# Designing a minibinder against 7,8-dihydroneopterin aldolase

A tryptophan on a β-strand marks this site on 7,8-dihydroneopterin aldolase from Cyanophyceae, an enzyme of folate synthesis. The site also takes in a tyrosine, a short helix and a proline-rich loop.

Target sequence: MSLSESTTDCLHLSGMRYYGYTGALPEEQILGQWFEIDIRLWFDMAPAAASDRLEDTLDYRPLLQAIEQLMQQQRFQLIETLAAAIISLCLAPPQVQRAAVRVTKLAPPVPNFTGQISVEMVRPHAESP

Starting binder, 94 residues: SERDRRIRREAERKIEKLRRLLEREAREAGRDVEDDEDLREFFRRFEERAREFLEERDERGPIRSDEEELEFFNELKRFLFQIAAEMEEEFLDQ

Modelled complex:
């Protein structure tokens, strides 16, 4: 029996909008654009559910502050790199067993394209046999 | 309104930033607006298209919410990114 299996309990941090300068094109780097960040964090919520005490759950406030600073201060060429930086922040608290990060360009610099472009990264990777 | 005036100023600043960027990129590729009639025509068209973009937006009425403001700046960015792509295709793809 695998009693140490990863939890299915999940916290969603969704619809977070940031103005940032990540992009490979000079106009992206000079003008910036809106990004949306969506995050899922898996951690065992049973302790907090049992105690009803704030100190027994994941405090996501430092994570939100770190993401805001990252979006303001760091300029990557690729949204894959941005997603990797964000997911590293997500995994820093030891209670977080798994994280998913989606980074979206809301107005990407593609001629005649009216959609959005996103990457999603999930870590750790599922191990292959 | 004060929101509309702020948004208009911000839009104009971003349009001017792109203009300066594109002039610099052209110079780095050996093309100077002072000596290049095709490049001057590109920037004349850019200024006209930017004016038309802002006029068409104004015709849709005032921007009254944060969501409408975000939508406007996304539209502006798509417009400006399209202009940058045209510059690269016409002048820098050589």
């Amino acid at each position: 029996m695998s009693l140490s299996e990863s939890t299915t309990d999940c916290l969603h941090l969704s619809g977070m909008r940031y103005y940032g300068y990540t992009g490979a094109l000079p106009e992206e780097q000079i003008l910036g654009q809106w990004f949306e960040i969506d995050i899922r964090l898996w951690f065992d919520m049973a302790p907090a559910a049992a105690s009803d005490r704030l100190e027994d759950t994941l405090d996501y406030r430092p994570l939100l502050q770190a993401i805001e600073q990252l979006m303001q201060q760091q300029r990557f060429q690729l949204i894959e790199t941005l997603a990797a930086a964000i997911i590293s922040l997500c995994l820093a608290p030891p209670q977080v067993q798994r994280a998913a990060v989606r980074v979206t360009k809301l107005a990407p610099p593609v001629p005649n394209f009216t959609g959005q472009i996103s990457v999603e990264m999930v870590r750790p990777h599922a191990e292959s046999p | 309104s004060e929101r509309d005036r702020r948004i208009r100023r911000e839009a104009e600043r971003k349009i001017e930033k792109l203009r300066r960027l594109l002039e610099r990129e052209a110079r780095e590729a050996g093309r100077d607006v002072e000596d290049d009639e095709d490049l001057r025509e590109f920037f004349r068209r850019f200024e006209e298209r930017a004016r038309e973009f802002l006029e068409e937006r104004d015709e849709r009425g005032p921007i009254r919410s944060d969501e409408e403001e975000l939508e406007f700046f996304n539209e502006l960015k798509r417009f400006l990114f399209q202009i940058a792509a045209e510059m690269e295709e016409e002048f820098l793809d050589q």

Every structure here is a model, and every effect on binding is computed from such models, not measured.

The binder's helix 1 lies against the target's short helix, while its helix 3 runs from target W34 to the loop spanning target L106 to G115. All replacements are in the binder. Each mutant is made from the current lead and compared with it, beginning with the starting design.

## The proline-rich loop and the short helix

Would R78L be expected to raise or lower binding to the target?

Prediction: Lower it, most likely, and by a lot. Binder R78, on helix 3, hydrogen-bonds to the backbone of target L106, F113, T114 and G115 and rests against A107 and T114. Arginine's guanidinium group suits a loop with exposed carbonyls because it donates hydrogen bonds in several directions. Leucine's side chain donates none, which probably explains why the mutant has no reliable placement.

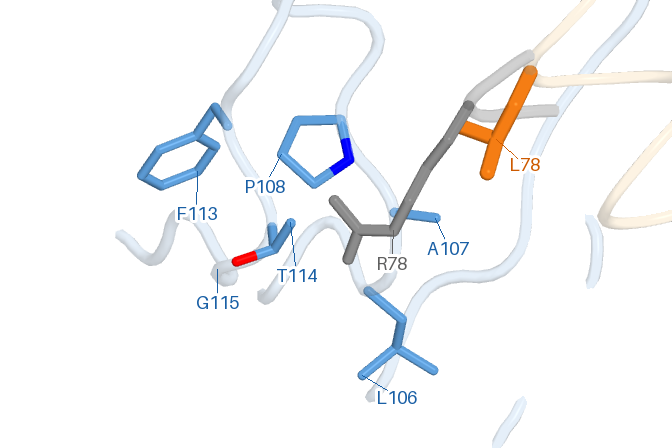
R78L beside target L106, A107, P108 and F113 to G115, with the old side chain gray, the new one orange and target residues blue. In every panel, a dashed line is a polar contact in that particular model; only those that persist from model to model count as bonds in the text.

If L18V and Q82H were adopted together, would they be worth keeping?

Prediction: No, modelled binding declines sharply. In the lead, L18 on helix 1 touches target L31, while Q82 on helix 3 meets target P111 and hydrogen-bonds to the N112 backbone. The mutant has no convincing bound arrangement. Valine may fall short of its partner, or histidine may miss glutamine's hydrogen bond, but the effects cannot be separated.

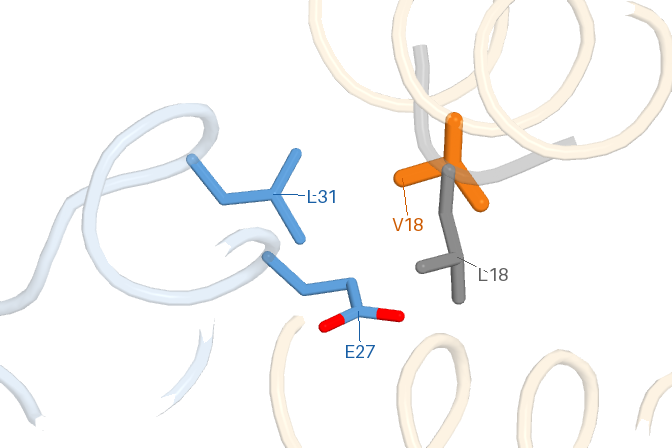
L18V with target E27 and L31.

## Along helix 3, from the strands to the loop

How do L70V and M87F rate as a modification to binding?

Prediction: Beneficial, most likely. Binder L70 lies against target R17 and W34, whereas the shorter valine keeps only W34. Position 87, also on helix 3, has no lasting target contact before or after. Valine may fit more easily beside the tryptophan, or phenylalanine may help the binder's own packing; the contacts do not settle it. Both replacements carry forward into the current lead.

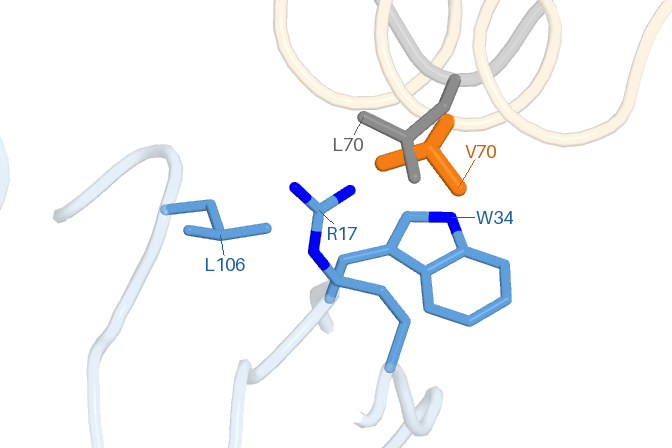
L70V with target R17, W34 and L106.

How would you characterise the impact of A84H on the bound state?

Prediction: The modelled bound state is greatly destabilised. Binder A84, on helix 3, sets its methyl group against target E27. With histidine there, the binder cannot be placed with confidence, suggesting too little room for a ring.

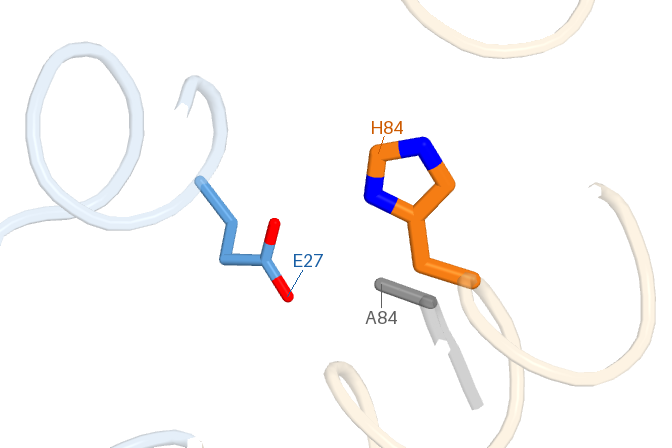
A84H with target E27.

Is the mutant carrying V70I and R78H a stronger binder?

Prediction: No, it is expected to be weaker. Binder I70 touches target R17 as well as W34, as leucine does in the starting design. Binder H78 keeps only a contact with target A107, and the hydrogen bonds to the loop disappear. Histidine's shorter reach is the likelier cause, although isoleucine may contribute.

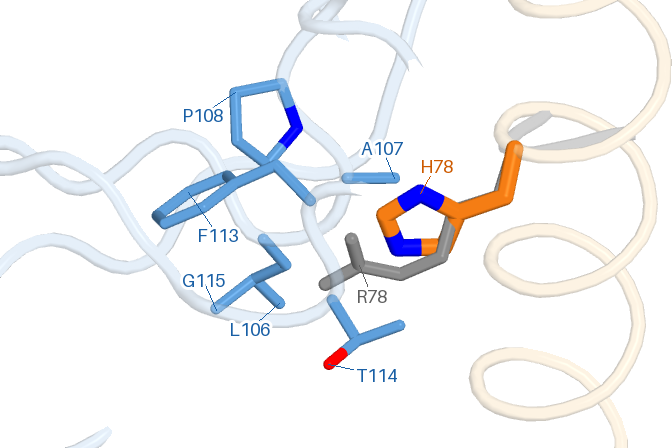
R78H with target L106 to P108 and F113 to G115.

Relative to the current lead, would R24A with F73I raise or lower binding?

Prediction: Neither; computed binding stays about the same. Position 24, on helix 1, makes no regular target contact as either residue. On helix 3, F73 only grazes target W34, while isoleucine settles against it. Elsewhere, binder K77 gains hydrogen bonds to the backbone of target L31 and G32, and binder K14 stops packing against target Y19. These shifts may offset one another, and neither replacement is kept.

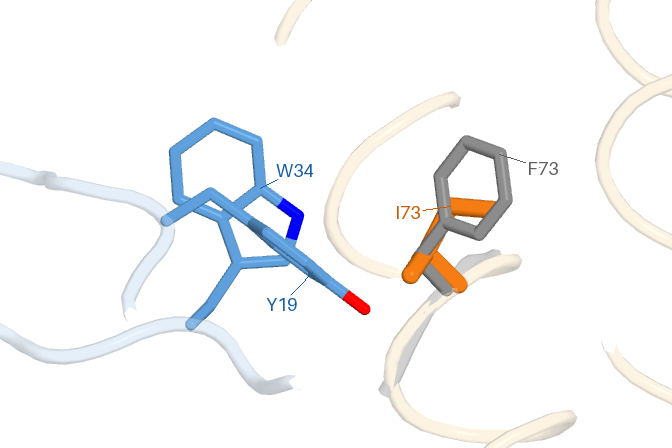
F73I with target Y19 and W34.

If R78M were adopted, would it be worth keeping?

Prediction: No, predicted binding falls steeply, and no dependable complex emerges. Methionine is long and flexible like arginine, but its side chain cannot donate hydrogen bonds to the target loop. Together with R78L, this suggests that the position needs arginine's polar tip as well as its reach.

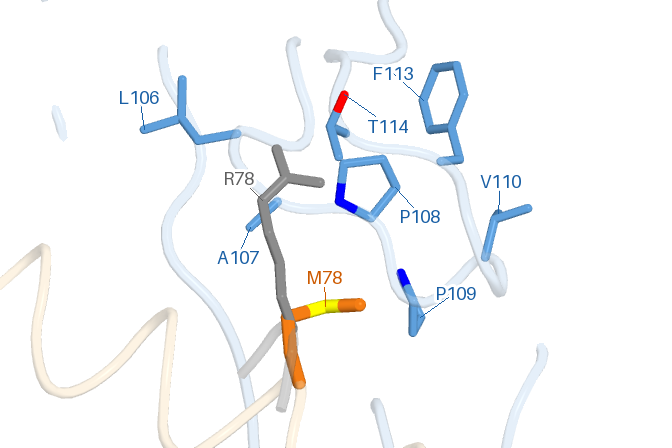
R78M with target L106 to V110, F113 and T114.

How does F81D rate as a modification to binding?

Prediction: Very harmful, most likely. Binder F81, on helix 3, bridges E27 and E28 of the target's helix and P108 and P109 of its loop. Aspartate removes that broad ring and brings negative charge near the glutamates. Either effect could explain why the mutant's position on the target is uncertain.

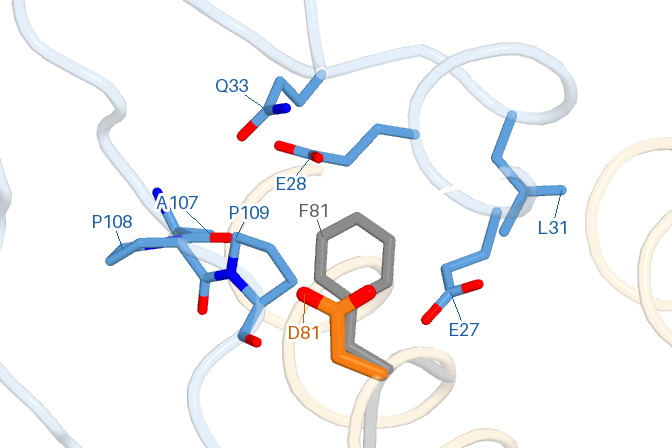
F81D laid onto the earlier design's pose, with target residues including E27, E28, P108 and P109.

What is the impact of R45E with V70F on the bound state?

Prediction: The computed bound state is destabilised. Position 45, on helix 2, has no consistent target contact with either charge. Binder F70 adds target R17 and L106 to valine's contact with W34, while binder K14 loses its packing against target Y19. The larger ring may nudge the binder out of its preferred seat, though the charge reversal could also matter. Touching more residues need not improve an interface.

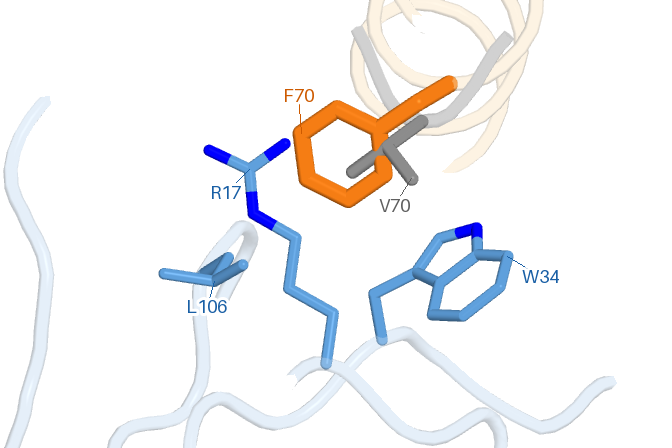
V70F with target R17, W34 and L106.

## Helix 1 and the target's aromatic residues

Is the mutant carrying K17Y and V70F a stronger binder?

Prediction: No, it is expected to be far weaker. In the lead, binder K17 on helix 1 lies along target I30, and binder V70 meets target W34. With aromatic rings at both positions, no trustworthy docking remains. V70F appears in the previous mutant too, so tyrosine may add a penalty, but neither replacement is tested alone.

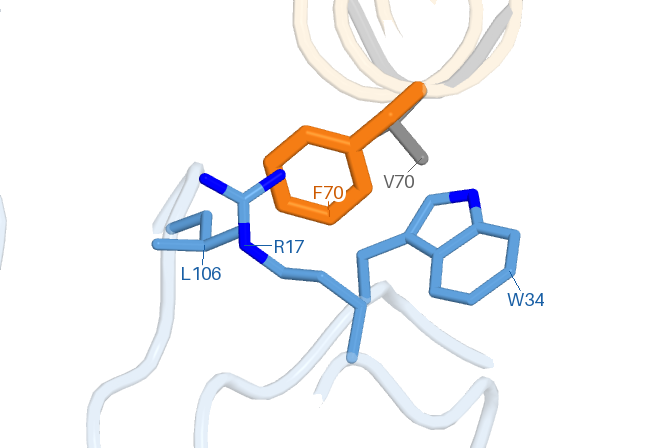
V70F laid onto the earlier design's pose, with target R17, W34 and L106.

Would K14L be expected to raise or lower binding?

Prediction: Raise it, most likely. In the lead, K14 on helix 1 hydrogen-bonds to target Y19, Y21 and the L31 backbone, and presses against Y19 and L31. Leucine keeps only the nonpolar contact with target L31. Partly burying a charged lysine means stripping away water, a cost its hydrogen bonds may not repay, and leucine plausibly avoids that cost. K14L joins the current lead.

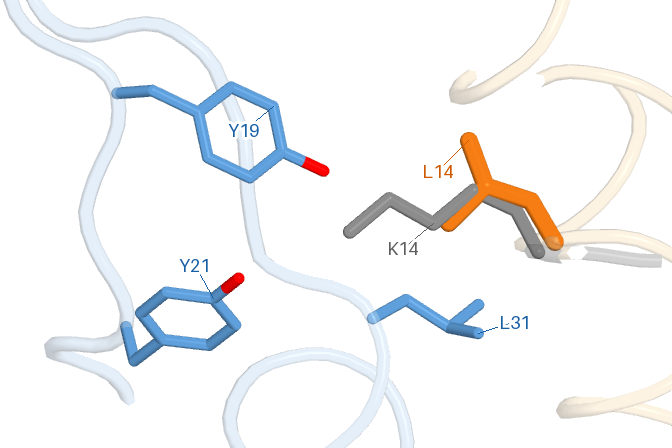
K14L with target Y19, Y21 and L31.

## Between the target's helix and loop

If R78W and Q82M were adopted, would they be worth keeping?

Prediction: No, modelled binding declines severely. In the lead, binder R78 hydrogen-bonds to the backbone of target L106, F113 and G115, and binder Q82 to that of target N112. Rigid tryptophan is unlikely to reproduce arginine's bonds, and methionine lacks glutamine's amide. The mutant finds no well-defined seat, probably because its hold on the loop is gone.

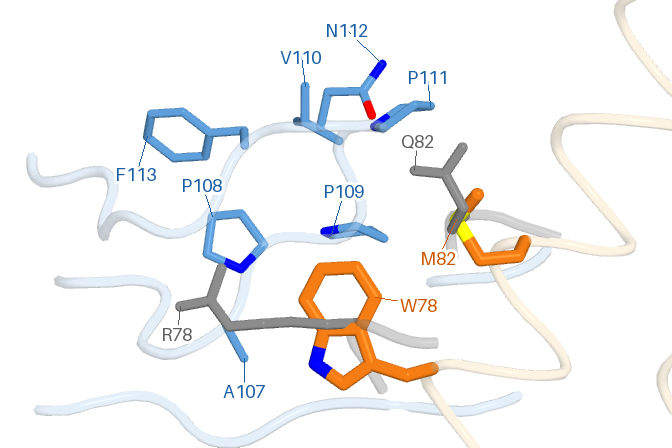
R78W and Q82M with target A107 to F113.

How do F81H and Q82S rate as a modification to binding?

Prediction: Strongly harmful, most likely. Binder F81 now contacts target E27, E28, Q33 and P109, while binder Q82 reaches target P111 and N112. Histidine is smaller and more polar than phenylalanine, and serine is much shorter than glutamine. Either change could account for the lack of a credible complex.

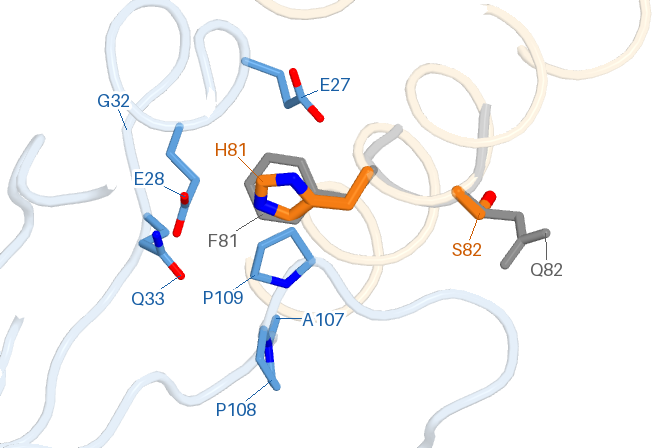
F81H and Q82S laid onto the earlier design's pose, with target residues including E27, E28, Q33 and P109.

How would you characterise the impact of K77R with A84I on the bound state?

Prediction: The modelled bound state is heavily destabilised, with no clear orientation. In the lead, K77 on helix 3 hydrogen-bonds to target Y19 and touches target L31, and binder A84 sits against target E27. Both replacements add bulk. Crowding at position 84 would agree with A84H, but arginine may share the blame.

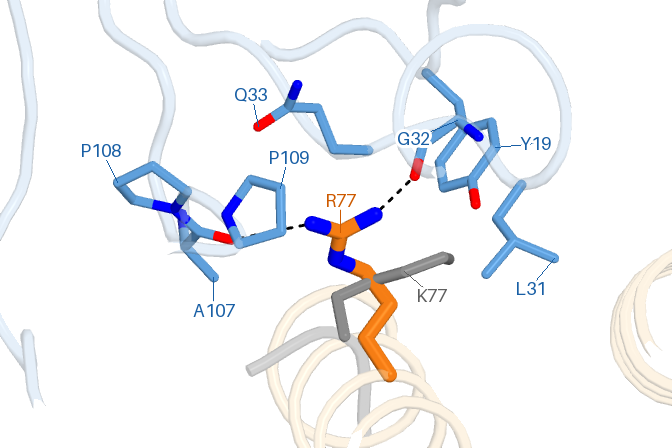
K77R with target Y19, L31 to Q33 and A107 to P109.

Is the mutant carrying N74Q and F81Y a stronger binder?

Prediction: No, it is predicted to be much weaker, and its placement is unreliable. Binder N74, on helix 3, touches target A107, and glutamine lengthens it by a methylene group. Tyrosine adds a hydroxyl to the ring lodged between the target's helix and loop. That space may be too snug for it, although the pairing leaves the cause open.

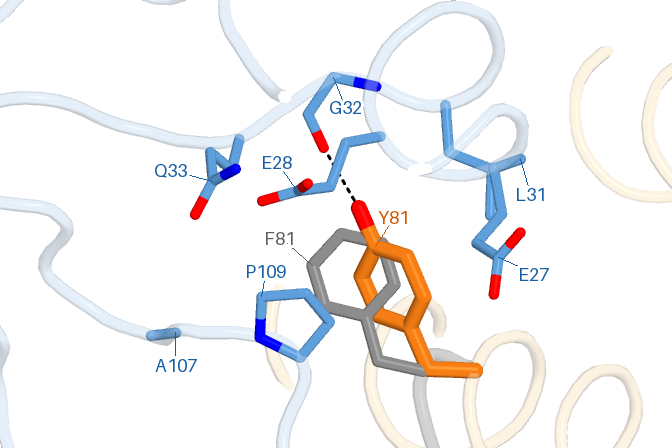
F81Y with target residues including E27, E28, Q33 and P109.

Relative to the current lead, would N74V with K77H be expected to raise or lower binding?

Prediction: Raise it, most likely. Binder position 74 trades asparagine's contact with target A107 for valine's nonpolar contact with target L106. Binder H77 gives up target L31 but keeps the hydrogen bond to Y19, lies against Y19 and Q33, and bonds to the G32 backbone. A compact ring that both packs and hydrogen-bonds seems to suit this spot, though either replacement could drive the gain. Both enter the current lead, in which binder K17 also touches target L31.

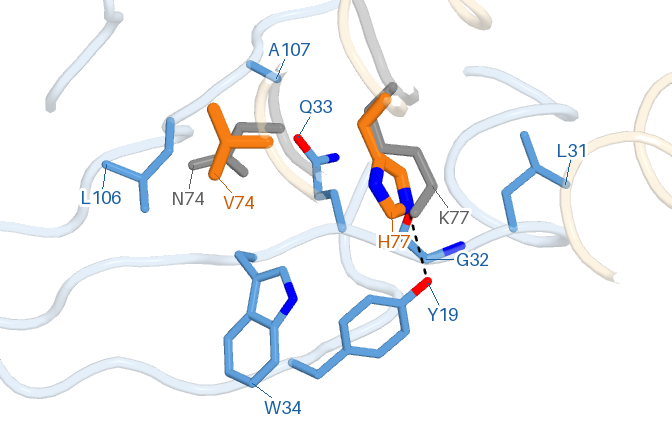
K77H and N74V with target Y19, L31 to W34, L106 and A107.

## The acidic edge of the short helix

If E88R were adopted, would it be worth keeping?

Prediction: Not especially; computed binding barely changes. Binder E88, on helix 3, has no persistent target contact, whereas arginine forms a salt bridge with target E27. Meanwhile, binder K17 and L18 both lose touch with target L31. A salt bridge at a watery edge is often worth little, and the lost packing may cancel it. The lead keeps E88.

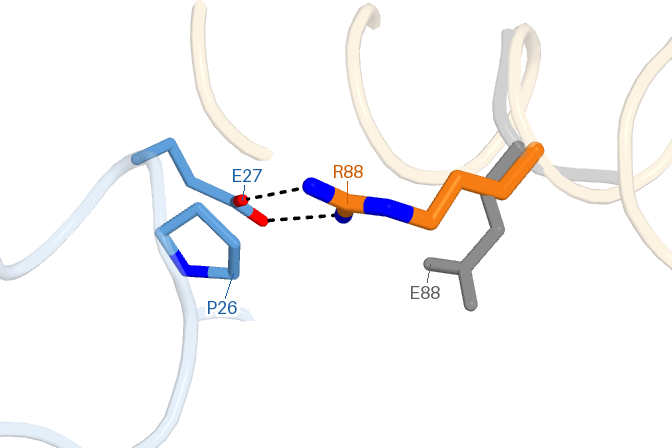
E88R with target P26 and E27.

## The whole interface

The best design carries K14L, L70V, N74V, K77H and M87F. It is predicted to bind far better than the starting design, and its interface is modelled with confidence.

Final sequence: SERDRRIRREAERLIEKLRRLLEREAREAGRDVEDDEDLREFFRRFEERAREFLEERDERGPIRSDEEEVEFFVELHRFLFQIAAEFEEEFLDQ

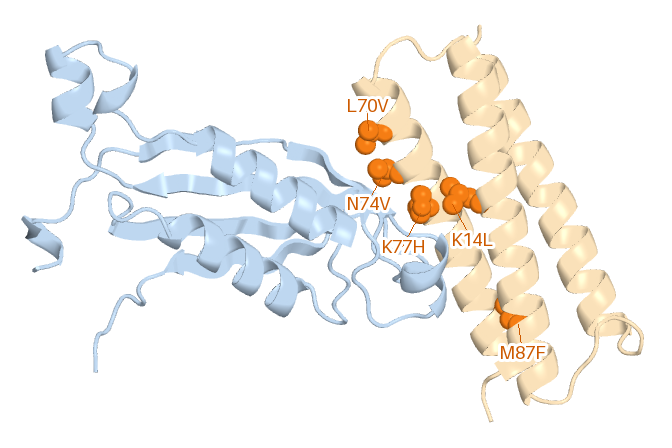
The final complex, with the target pale blue, the binder pale orange and side chains that differ from the start as orange spheres.

The predictions favor an interface carried by binder helix 3. Its clearest needs are arginine at 78, to hydrogen-bond to the target loop's backbone, phenylalanine at 81, between the target's helix and loop, and a residue as small as alanine at 84. On helix 1, they favor leucine over lysine at 14, against target L31.

On the weaker evidence of paired replacements, they also favor glutamine at 82 by target N112, histidine at 77 by target Y19, and compact valines at 70 and 74 against target W34 and L106. They count against added bulk at 70 or 84, a charged or more polar residue at 81, and any replacement that gives up the hydrogen bonds from binder R78 to the target loop.